# Side-chain substitutions in a nanobody against ribosomal protein uL29

The target is uL29, a protein of the large ribosomal subunit, from a Planctomycetota bacterium. The binding site is mostly helical and combines acidic, polar and nonpolar side chains. All structures and binding outcomes here are computational predictions, and none comes from an assay.

Target sequence: MKIDEIDSKTDSELAYDLGQMRKELFDLRFSAVAGSSSNTAQIKVIRRSIARVHTVLHERRSGIHGKAPKQ

Starting nanobody (VHH) sequence: QVQLQESGGGLVQAGGSLRLSCAASGQTSSLDTMGWFRQAPGKEREFVALIRLRLGIAYYADSVQGRFTISRDNAETTVYLQMNSLKPEDTAVYYCAAAGKRAYSSESEYDYWGQGTQVTVSS

Folding the sequences together gives this model.
């Protein structure tokens, strides 16, 4: 998920998206063949997206970098 | 129900590019996943790419990885397939598909299908 997409979403939408991304990771881990490069790469992408969403939500909650909760 | 309409197919020289579009209409709020499949003459239909409409997470067949990019519009009702570095082996009818669940590469997971658009790559 790109930062522009994350910035455009409300806190509630991002919380929902976190849940969906975690389901995606679960599916990939259980369906992945050991050593599959396409699944491994996508797992990394999803993990990075989760981290970005957490960072934005933390900034909004804490007021860092001029951020605020978004409804 | 959902209706899918493909566009953007045509004839292009090897090494060239094309962009396919698929517009969804009807009960589109129920969709989770949209994707592209293709069928060359005499072959079975094969997976090309898919995207999660809400999350924008994309998956690709190995044969197109790095050459094709799937994306969707902000309304999450239209998907695009940017096809670069086209090869004669990419010649096929390209079908748009959609599902109300987190579908992957099996065509049986997709409930809605477009009529297809022809892509021909000449050498």
């Amino acid at each position: 998920m790109k930062i522009d997409e994350i910035d455009s979403k409300t806190d509630s939408e991002l919380a929902y998206d976190l849940g969906q991304m975690r389901k995606e990771l679960f599916d990939l881990r259980f369906s992945a063949v050991a050593g599959s490069s396409s699944n491994t790469a996508q797992i990394k992408v999803i993990r990075r997206s989760i981290a970005r969403v957490h960072t934005v939500l933390h900034e909004r909650r804490s007021g860092i970098h001029g951020k605020a909760p978004k409804q | 129900q959902v209706q899918l309409q493909e566009s953007g197919g045509g004839l292009v020289q090897a090494g060239g590019s094309l962009r396919l579009s698929c517009a969804a209409s009807g009960q589109t709020s129920s969709l989770d996943t949209m994707g592209w499949f293709r069928q060359a003459p005499g072959k079975e239909r094969e997976f090309v790419a898919l995207i999660r409409l809400r999350l924008g997470i994309a998956y690709y067949a190995d044969s197109v990885q790095g050459r094709f990019t799937i994306s969707r519009d902000n309304a999450e009702t239209t998907v695009y397939l940017q096809m670069n570095s086209l090869k004669p082996e990419d010649t096929a009818v390209y079908y748009c598909a959609a599902a109300g669940k987190r579908a992957y590469s099996s065509e049986s997971e997709y409930d809605y299908w477009g009529q297809g658009t022809q892509v021909t790559v000449s050498s």

Numbering is sequential along each chain and follows no antibody scheme. In the starting binder, R52 and R54 of the CDR2 loop form salt bridges with target E24 and D17, respectively, and R102 of CDR3 pairs with target E24 and D27. Binder Y59 and Y104 also hydrogen-bond to target E24, while binder L55 and I57 supply packing. Each trial modifies the parent sequence, meaning the best design so far.

## Trial 1

Predicted affinity turns out lower following D to Y at position 32 and R to T at position 102. Binder Y32, in CDR1, gains a hydrogen bond to target Q20, but the short, neutral T102 gives up the salt bridges to target E24 and D27. That loss may outweigh the gain, although the two effects are not separated here.

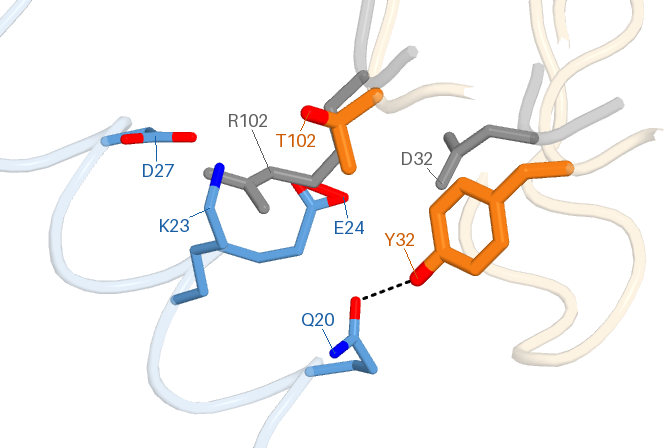
Substitutions D to Y at position 32 and R to T at position 102 near target Q20, K23, E24 and D27, with old side chains gray, new ones orange and target residues blue. Throughout, dashed lines are the polar contacts of just the one model drawn; the text goes by what most predictions agree on, which may be fewer bonds.

## Trial 2

If the binder acquires S to G at position 30, D to Y at position 32 and S to F at position 105, the complex is expected to be more stable. None of the old residues holds a steady target contact, and neither does G30. Binder Y32 packs against and hydrogen-bonds to target Q20, while F105 in CDR3 reaches target A34. The aromatic rings plausibly extend the interface, but no single substitution can take the credit. All three enter the parent sequence.

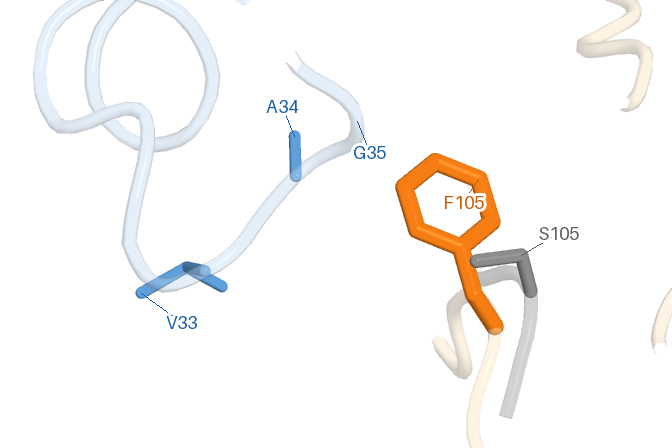
S to F at position 105, beside target V33, A34 and G35.

## Trial 3

The binder bearing R to T at position 102 underperforms the parent sequence in the predictions. Arginine forms salt bridges with target E24 and D27, which threonine only grazes, and binder R52 also loses its packing against target E24. In this pose, threonine appears to offer nothing in exchange for the charge pairs.

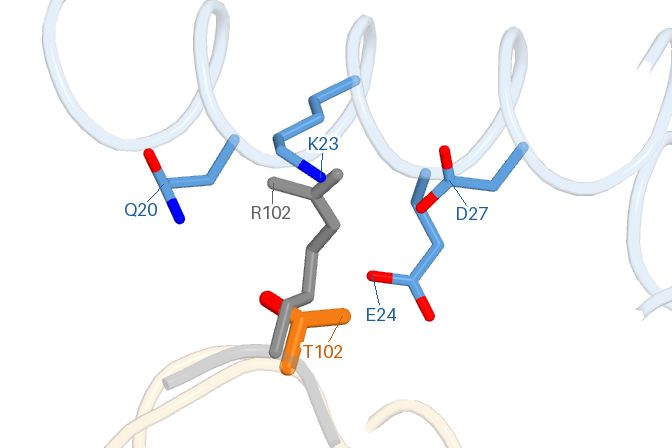
R to T at position 102, with target Q20, K23, E24 and D27.

## Trial 4

The variant combining Y to F at position 32, R to N at position 52 and F to I at position 105 is predicted to be strongly affinity-lowering. It cannot be placed reliably on the target, so its contacts are unknown. The substitutions remove a hydroxyl suited to bonding with target Q20, the charge that pairs with target E24 and the ring against target A34. Any of these losses could contribute.

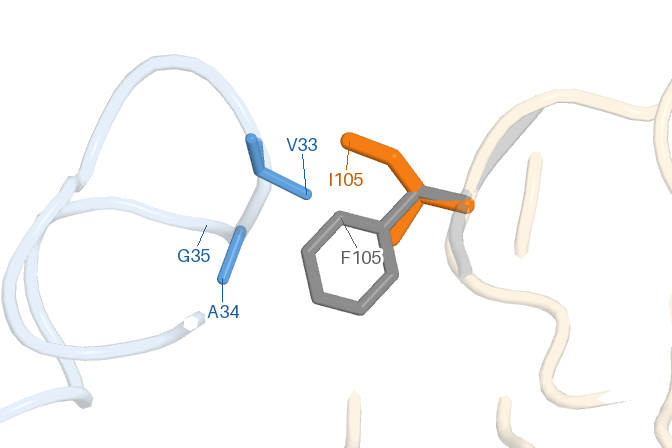
F to I at position 105, overlaid on the parent pose near target V33, A34 and G35.

## Trial 5

With R to M at position 54 and R to T at position 102, the modelled variant looks like a better binder than the parent sequence. Binder R54 pairs with target D17 but lies close to the like charge of target K9. Neutral M54 instead packs against target M1, K9 and D17. The pose shifts, and binder T102 trades the arginine salt bridges for hydrogen bonds with target Q20, while the backbone of binder G100 bonds to target Y16.

This variant differs from that of trial 3 only at position 54, so methionine makes the difference when T102 is present. It may relieve repulsion and permit a pose that suits threonine. Both substitutions are carried forward.

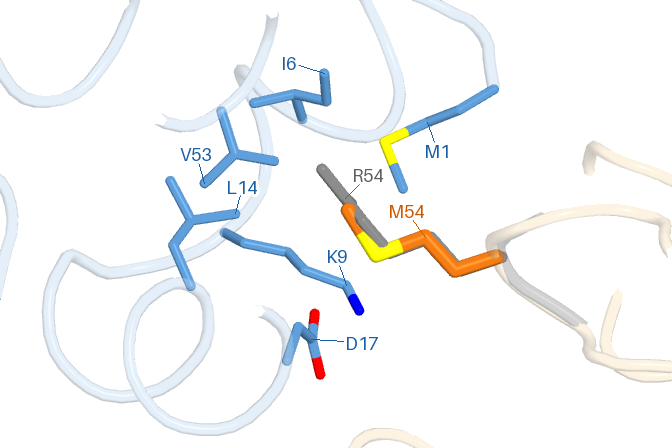
R to M at position 54 near target M1, K9 and D17, with the old binder overlaid on the new pose.

## Trial 6

Computed affinity falls following Y to R at position 104. This CDR3 tyrosine packs against and hydrogen-bonds to target D27, whereas arginine forms a salt bridge with it. The pose shifts, separating binder L55 from target M21 and binder I57 from target V45. The added charge pairing apparently does not repay the disturbed packing.

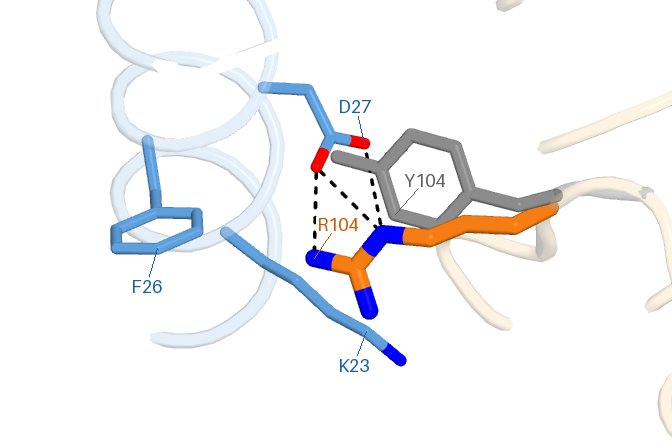
Y to R at position 104 near target K23, F26 and D27, with the old binder overlaid on the new pose.

## Trial 7

With S to K at position 29 and R to K at position 52, the complex is expected to be much less stable. Binder position 29, in CDR1, only brushes target E13 with either side chain. K52 still packs against target E24 but lacks the salt bridge, and binder Y59 loses its hydrogen bond to that glutamate. The contacts suggest position 52 as the likelier cause.

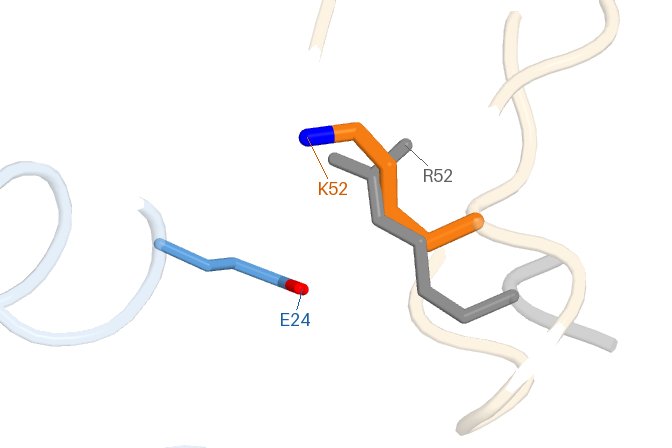
R to K at position 52, beside target E24.

## Trial 8

The binder bearing only R to K at position 52 is predicted to fall far short of the parent sequence. Target E24 again loses both the salt bridge and the hydrogen bond from binder Y59, so this substitution is damaging by itself. Positive charge alone seems insufficient, and the longer reach and broad guanidinium group of arginine probably matter.

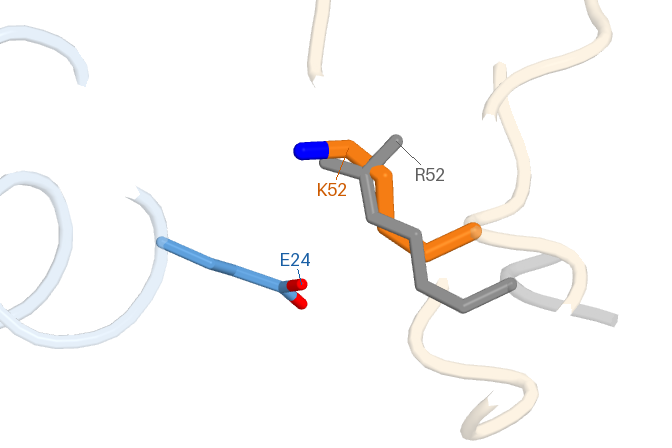
The single substitution R to K at position 52, with target E24.

## Trial 9

L to Y at position 55 is computed to be strongly affinity-lowering. Leucine rests against target M21, while tyrosine also reaches target M1, V45 and I46 and hydrogen-bonds to target E24. These added contacts do not explain the result. The hydroxyl may be poorly accommodated or may disturb its neighbors, since binder T102 loses its packing against target E24 and its bond to the backbone of target Q20.

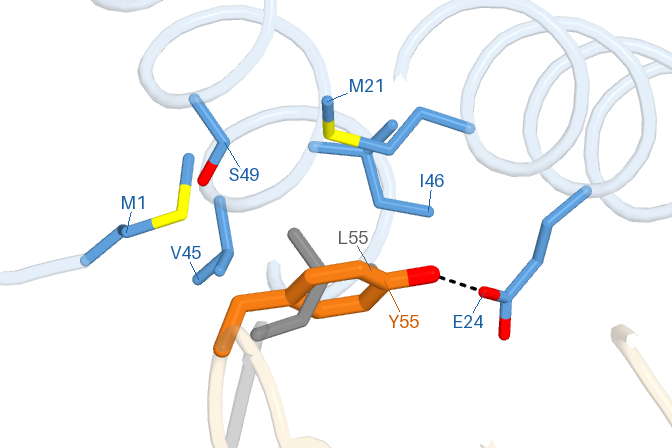
L to Y at position 55, among target M1, M21, E24, V45, I46 and S49.

## Trial 10

The variant with Y to F at position 59 looks like a worse binder than the parent sequence in the model. The CDR2 ring still packs against target L28, but the hydrogen bond to target E24 disappears with the hydroxyl. Binder Y104 also switches from target D27 to E24, suggesting that the hydroxyl helps organize nearby polar contacts.

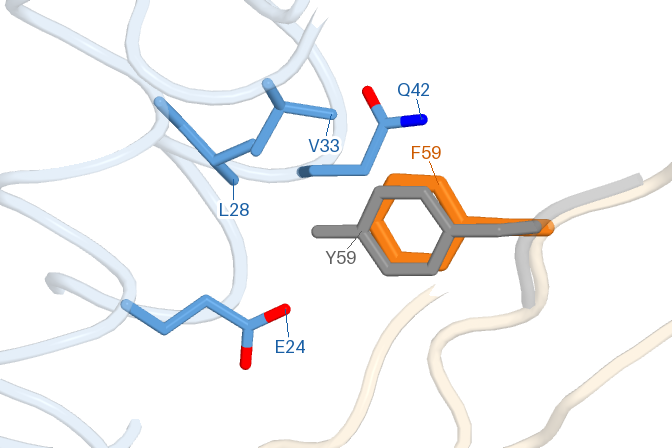
Y to F at position 59, with target E24, L28, V33 and Q42.

## Trial 11

Predicted affinity turns out far lower following R to Y at position 52 and Y to L at position 104. No dependable binding geometry emerges. The variant lacks the groups that form a salt bridge with target E24 and a hydrogen bond with target D27, which probably leaves it poorly matched to this acidic surface.

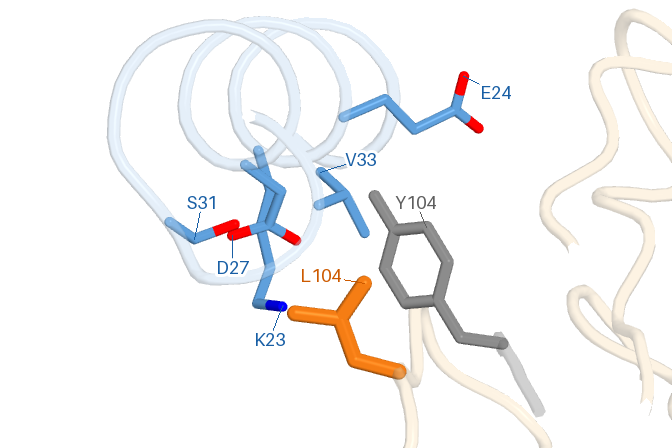
Y to L at position 104, near target K23, E24 and D27.

## Trial 12

If the binder acquires Y to H at position 32 and T to R at position 102, the complex is predicted to be much less stable. H32 hydrogen-bonds to target Q20 but lacks the packing of tyrosine against target D17 and Q20. R102 regains salt bridges to target E24 and D27 at the expense of the threonine bonds to target Q20. The pose shifts and binder G100 releases target Y16. Either substitution could be responsible.

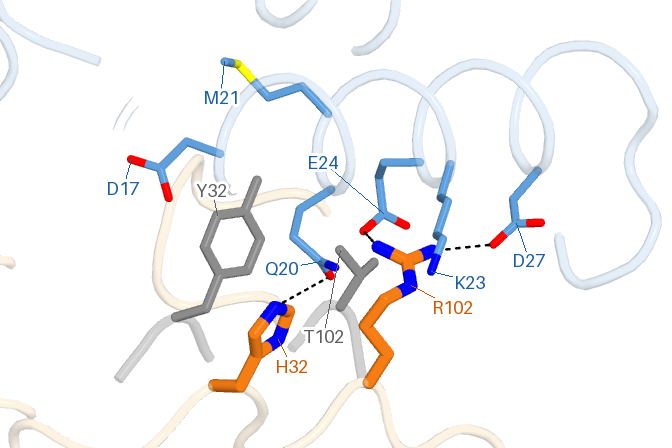
Y to H at position 32 and T to R at position 102, with target D17, Q20, E24 and D27.

## Trial 13

The binder bearing M to D at position 54 and Y to H at position 59 is predicted to underperform the parent sequence by a wide margin. Its placement on the target is uncertain. Aspartate would replace methionine packing with a negative charge near target D17, and histidine may not reproduce the tyrosine contacts with target E24 and L28.

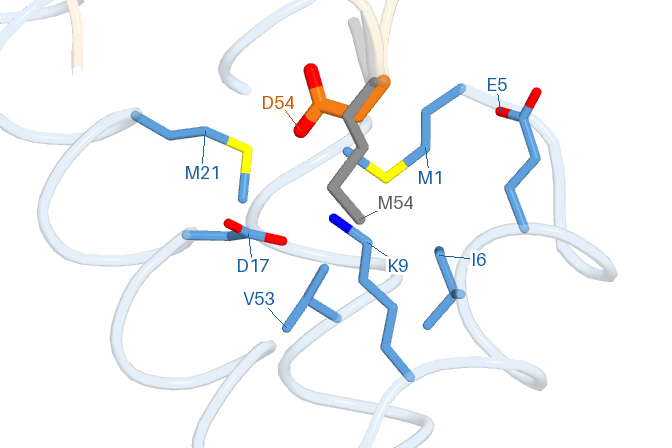
M to D at position 54, overlaid on the parent pose near target M1, K9, D17 and M21.

## Trial 14

R to Y at position 52 is predicted to be strongly affinity-lowering on its own. As in trial 11, the complex cannot be modelled reliably, even though binder Y104 is now intact. A neutral ring cannot form the salt bridge to target E24, which supports a specific need for arginine.

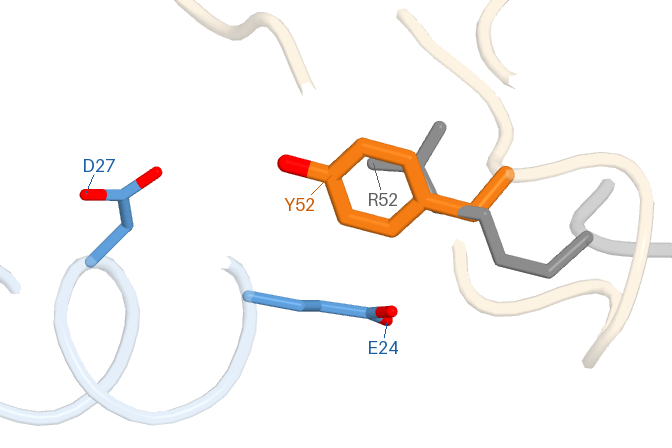
R to Y at position 52, beside target E24 and D27.

## Trial 15

With T to R at position 102, the modelled variant looks like a far worse binder than the parent sequence. Arginine packs against target K23 and pairs with target D27, but the hydrogen bonds to target Q20 vanish, as does the bond from binder G100 to target Y16. Taken with trial 3, this suggests that context matters: arginine is preferred alongside binder R54, and threonine alongside M54.

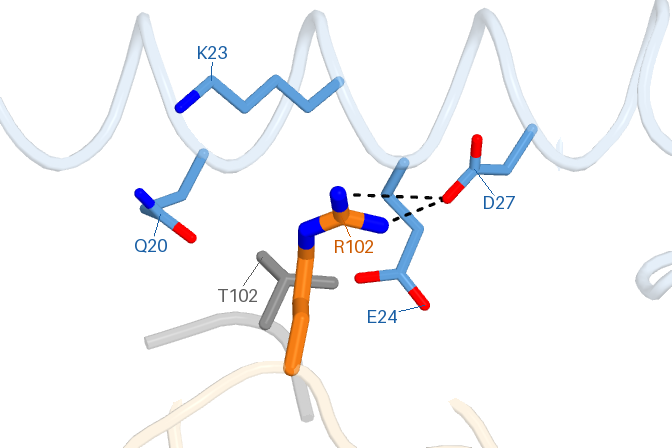
T to R at position 102, with target Q20, K23, E24 and D27.

## Trial 16

Computed affinity drops sharply following Y to P at position 59. There is no trustworthy pose to inspect. Proline lacks the aromatic ring that meets target L28 and the hydroxyl that bonds to target E24, and it may also distort the binder backbone.

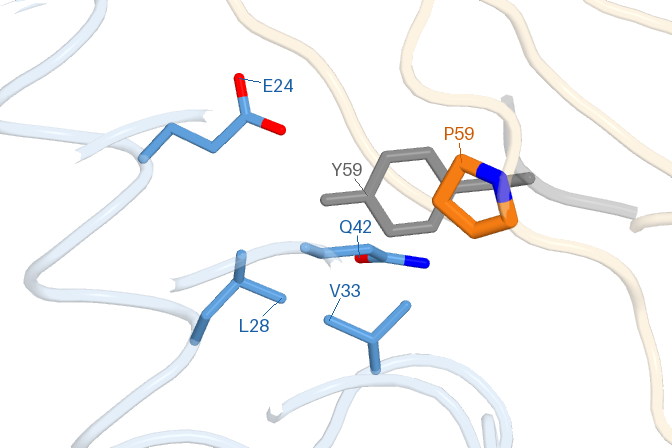
Y to P at position 59, with target E24, L28, V33 and Q42.

## Trial 17

Given S to D at position 29, I to P at position 57 and T to I at position 102, the complex is expected to be much less stable. Its geometry is unresolved, so explanations are tentative. D29 could repel target E13, P57 could disrupt packing against target Q42, V45 and I46, and I102 has no hydroxyl to offer target Q20.

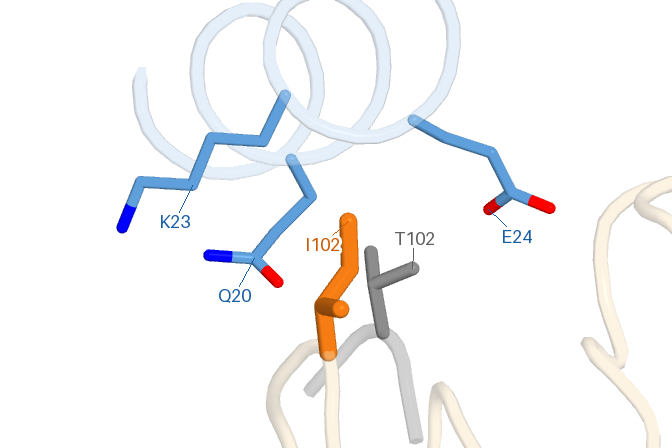
T to I at position 102, near target Q20, K23 and E24.

## Trial 18

The binder bearing G to S at position 30, M to R at position 54 and F to T at position 105 performs far below the parent sequence in the predictions. Binder positions 30 and 105 make no persistent target contact before or after. R54 recovers its salt bridge to target D17 but again approaches target K9, and in the shifted pose binder Y32 loses its packing. Position 54 is the likeliest cause, though it is not isolated.

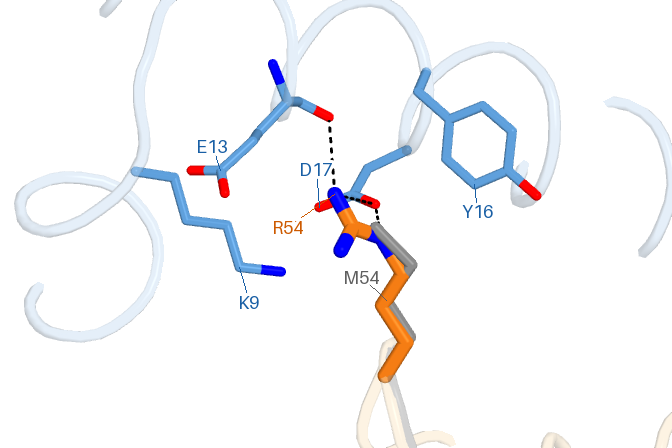
M to R at position 54 near target K9, E13, Y16 and D17, with the old binder overlaid on the new pose.

## Trial 19

L to F at position 55 is predicted to be affinity-enhancing. Phenylalanine keeps the contact with target M21 and extends to target V45, I46 and S49. As the pose shifts, binder I57 leaves target V45 and I46, binder R52 moves its salt bridge from target E24 to D27, and binder Y32 gains packing with target Y16 and a hydrogen bond to target D17. The contrast with trial 9 suggests that this largely nonpolar patch suits an aromatic ring without a hydroxyl. The substitution is retained.

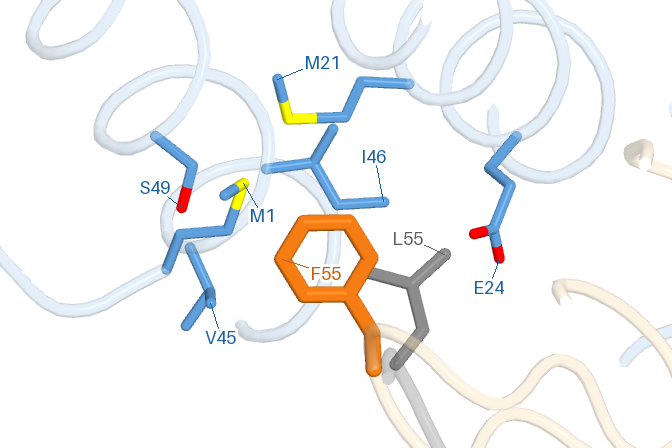
L to F at position 55 near target M21, V45, I46 and S49, with the old binder overlaid on the new pose.

## Final design and target preferences

The best design is that of trial 19, which is predicted to bind far better than the starting nanobody. It differs from the start by carrying G30, Y32, M54, F55, T102 and F105.

Final sequence: QVQLQESGGGLVQAGGSLRLSCAASGQTSGLYTMGWFRQAPGKEREFVALIRLMFGIAYYADSVQGRFTISRDNAETTVYLQMNSLKPEDTAVYYCAAAGKTAYFSESEYDYWGQGTQVTVSS

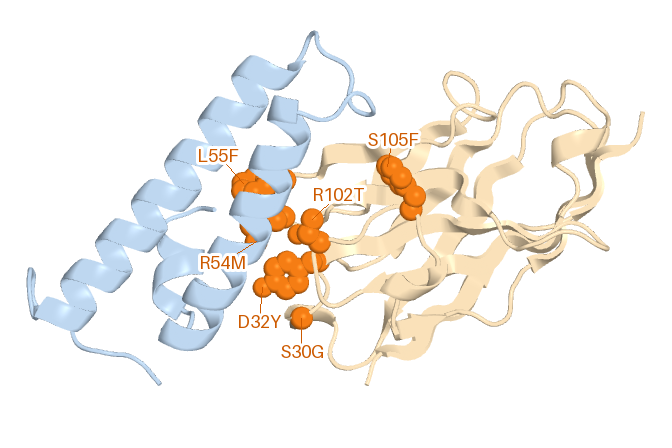
The final complex, with the target pale blue, the binder pale orange and side chains that differ from the start as orange spheres.

The predictions favor nonpolar packing from CDR2: binder M54 against target M1, D17 and M21, F55 against target M21, V45, I46 and S49, and I57 against target L28 and Q42. Near the acidic target residues E24 and D27, they favor arginine at binder position 52 and tyrosine at 104. Tyrosine is also preferred at 59, although in the final pose it only packs against target V33. Around target Y16, D17 and Q20, the interface rests on the ring of binder Y32, the backbone of G100 and the small, polar T102, which is favored when M54 is present. Binder G30 and F105 have no established individual benefit.

The predictions argue against lysine or tyrosine at binder position 52, tyrosine at 55, phenylalanine or proline at 59, and arginine at 104. Once M54 and T102 are both in place, they also disfavor restoring either arginine, despite the salt bridges it would form.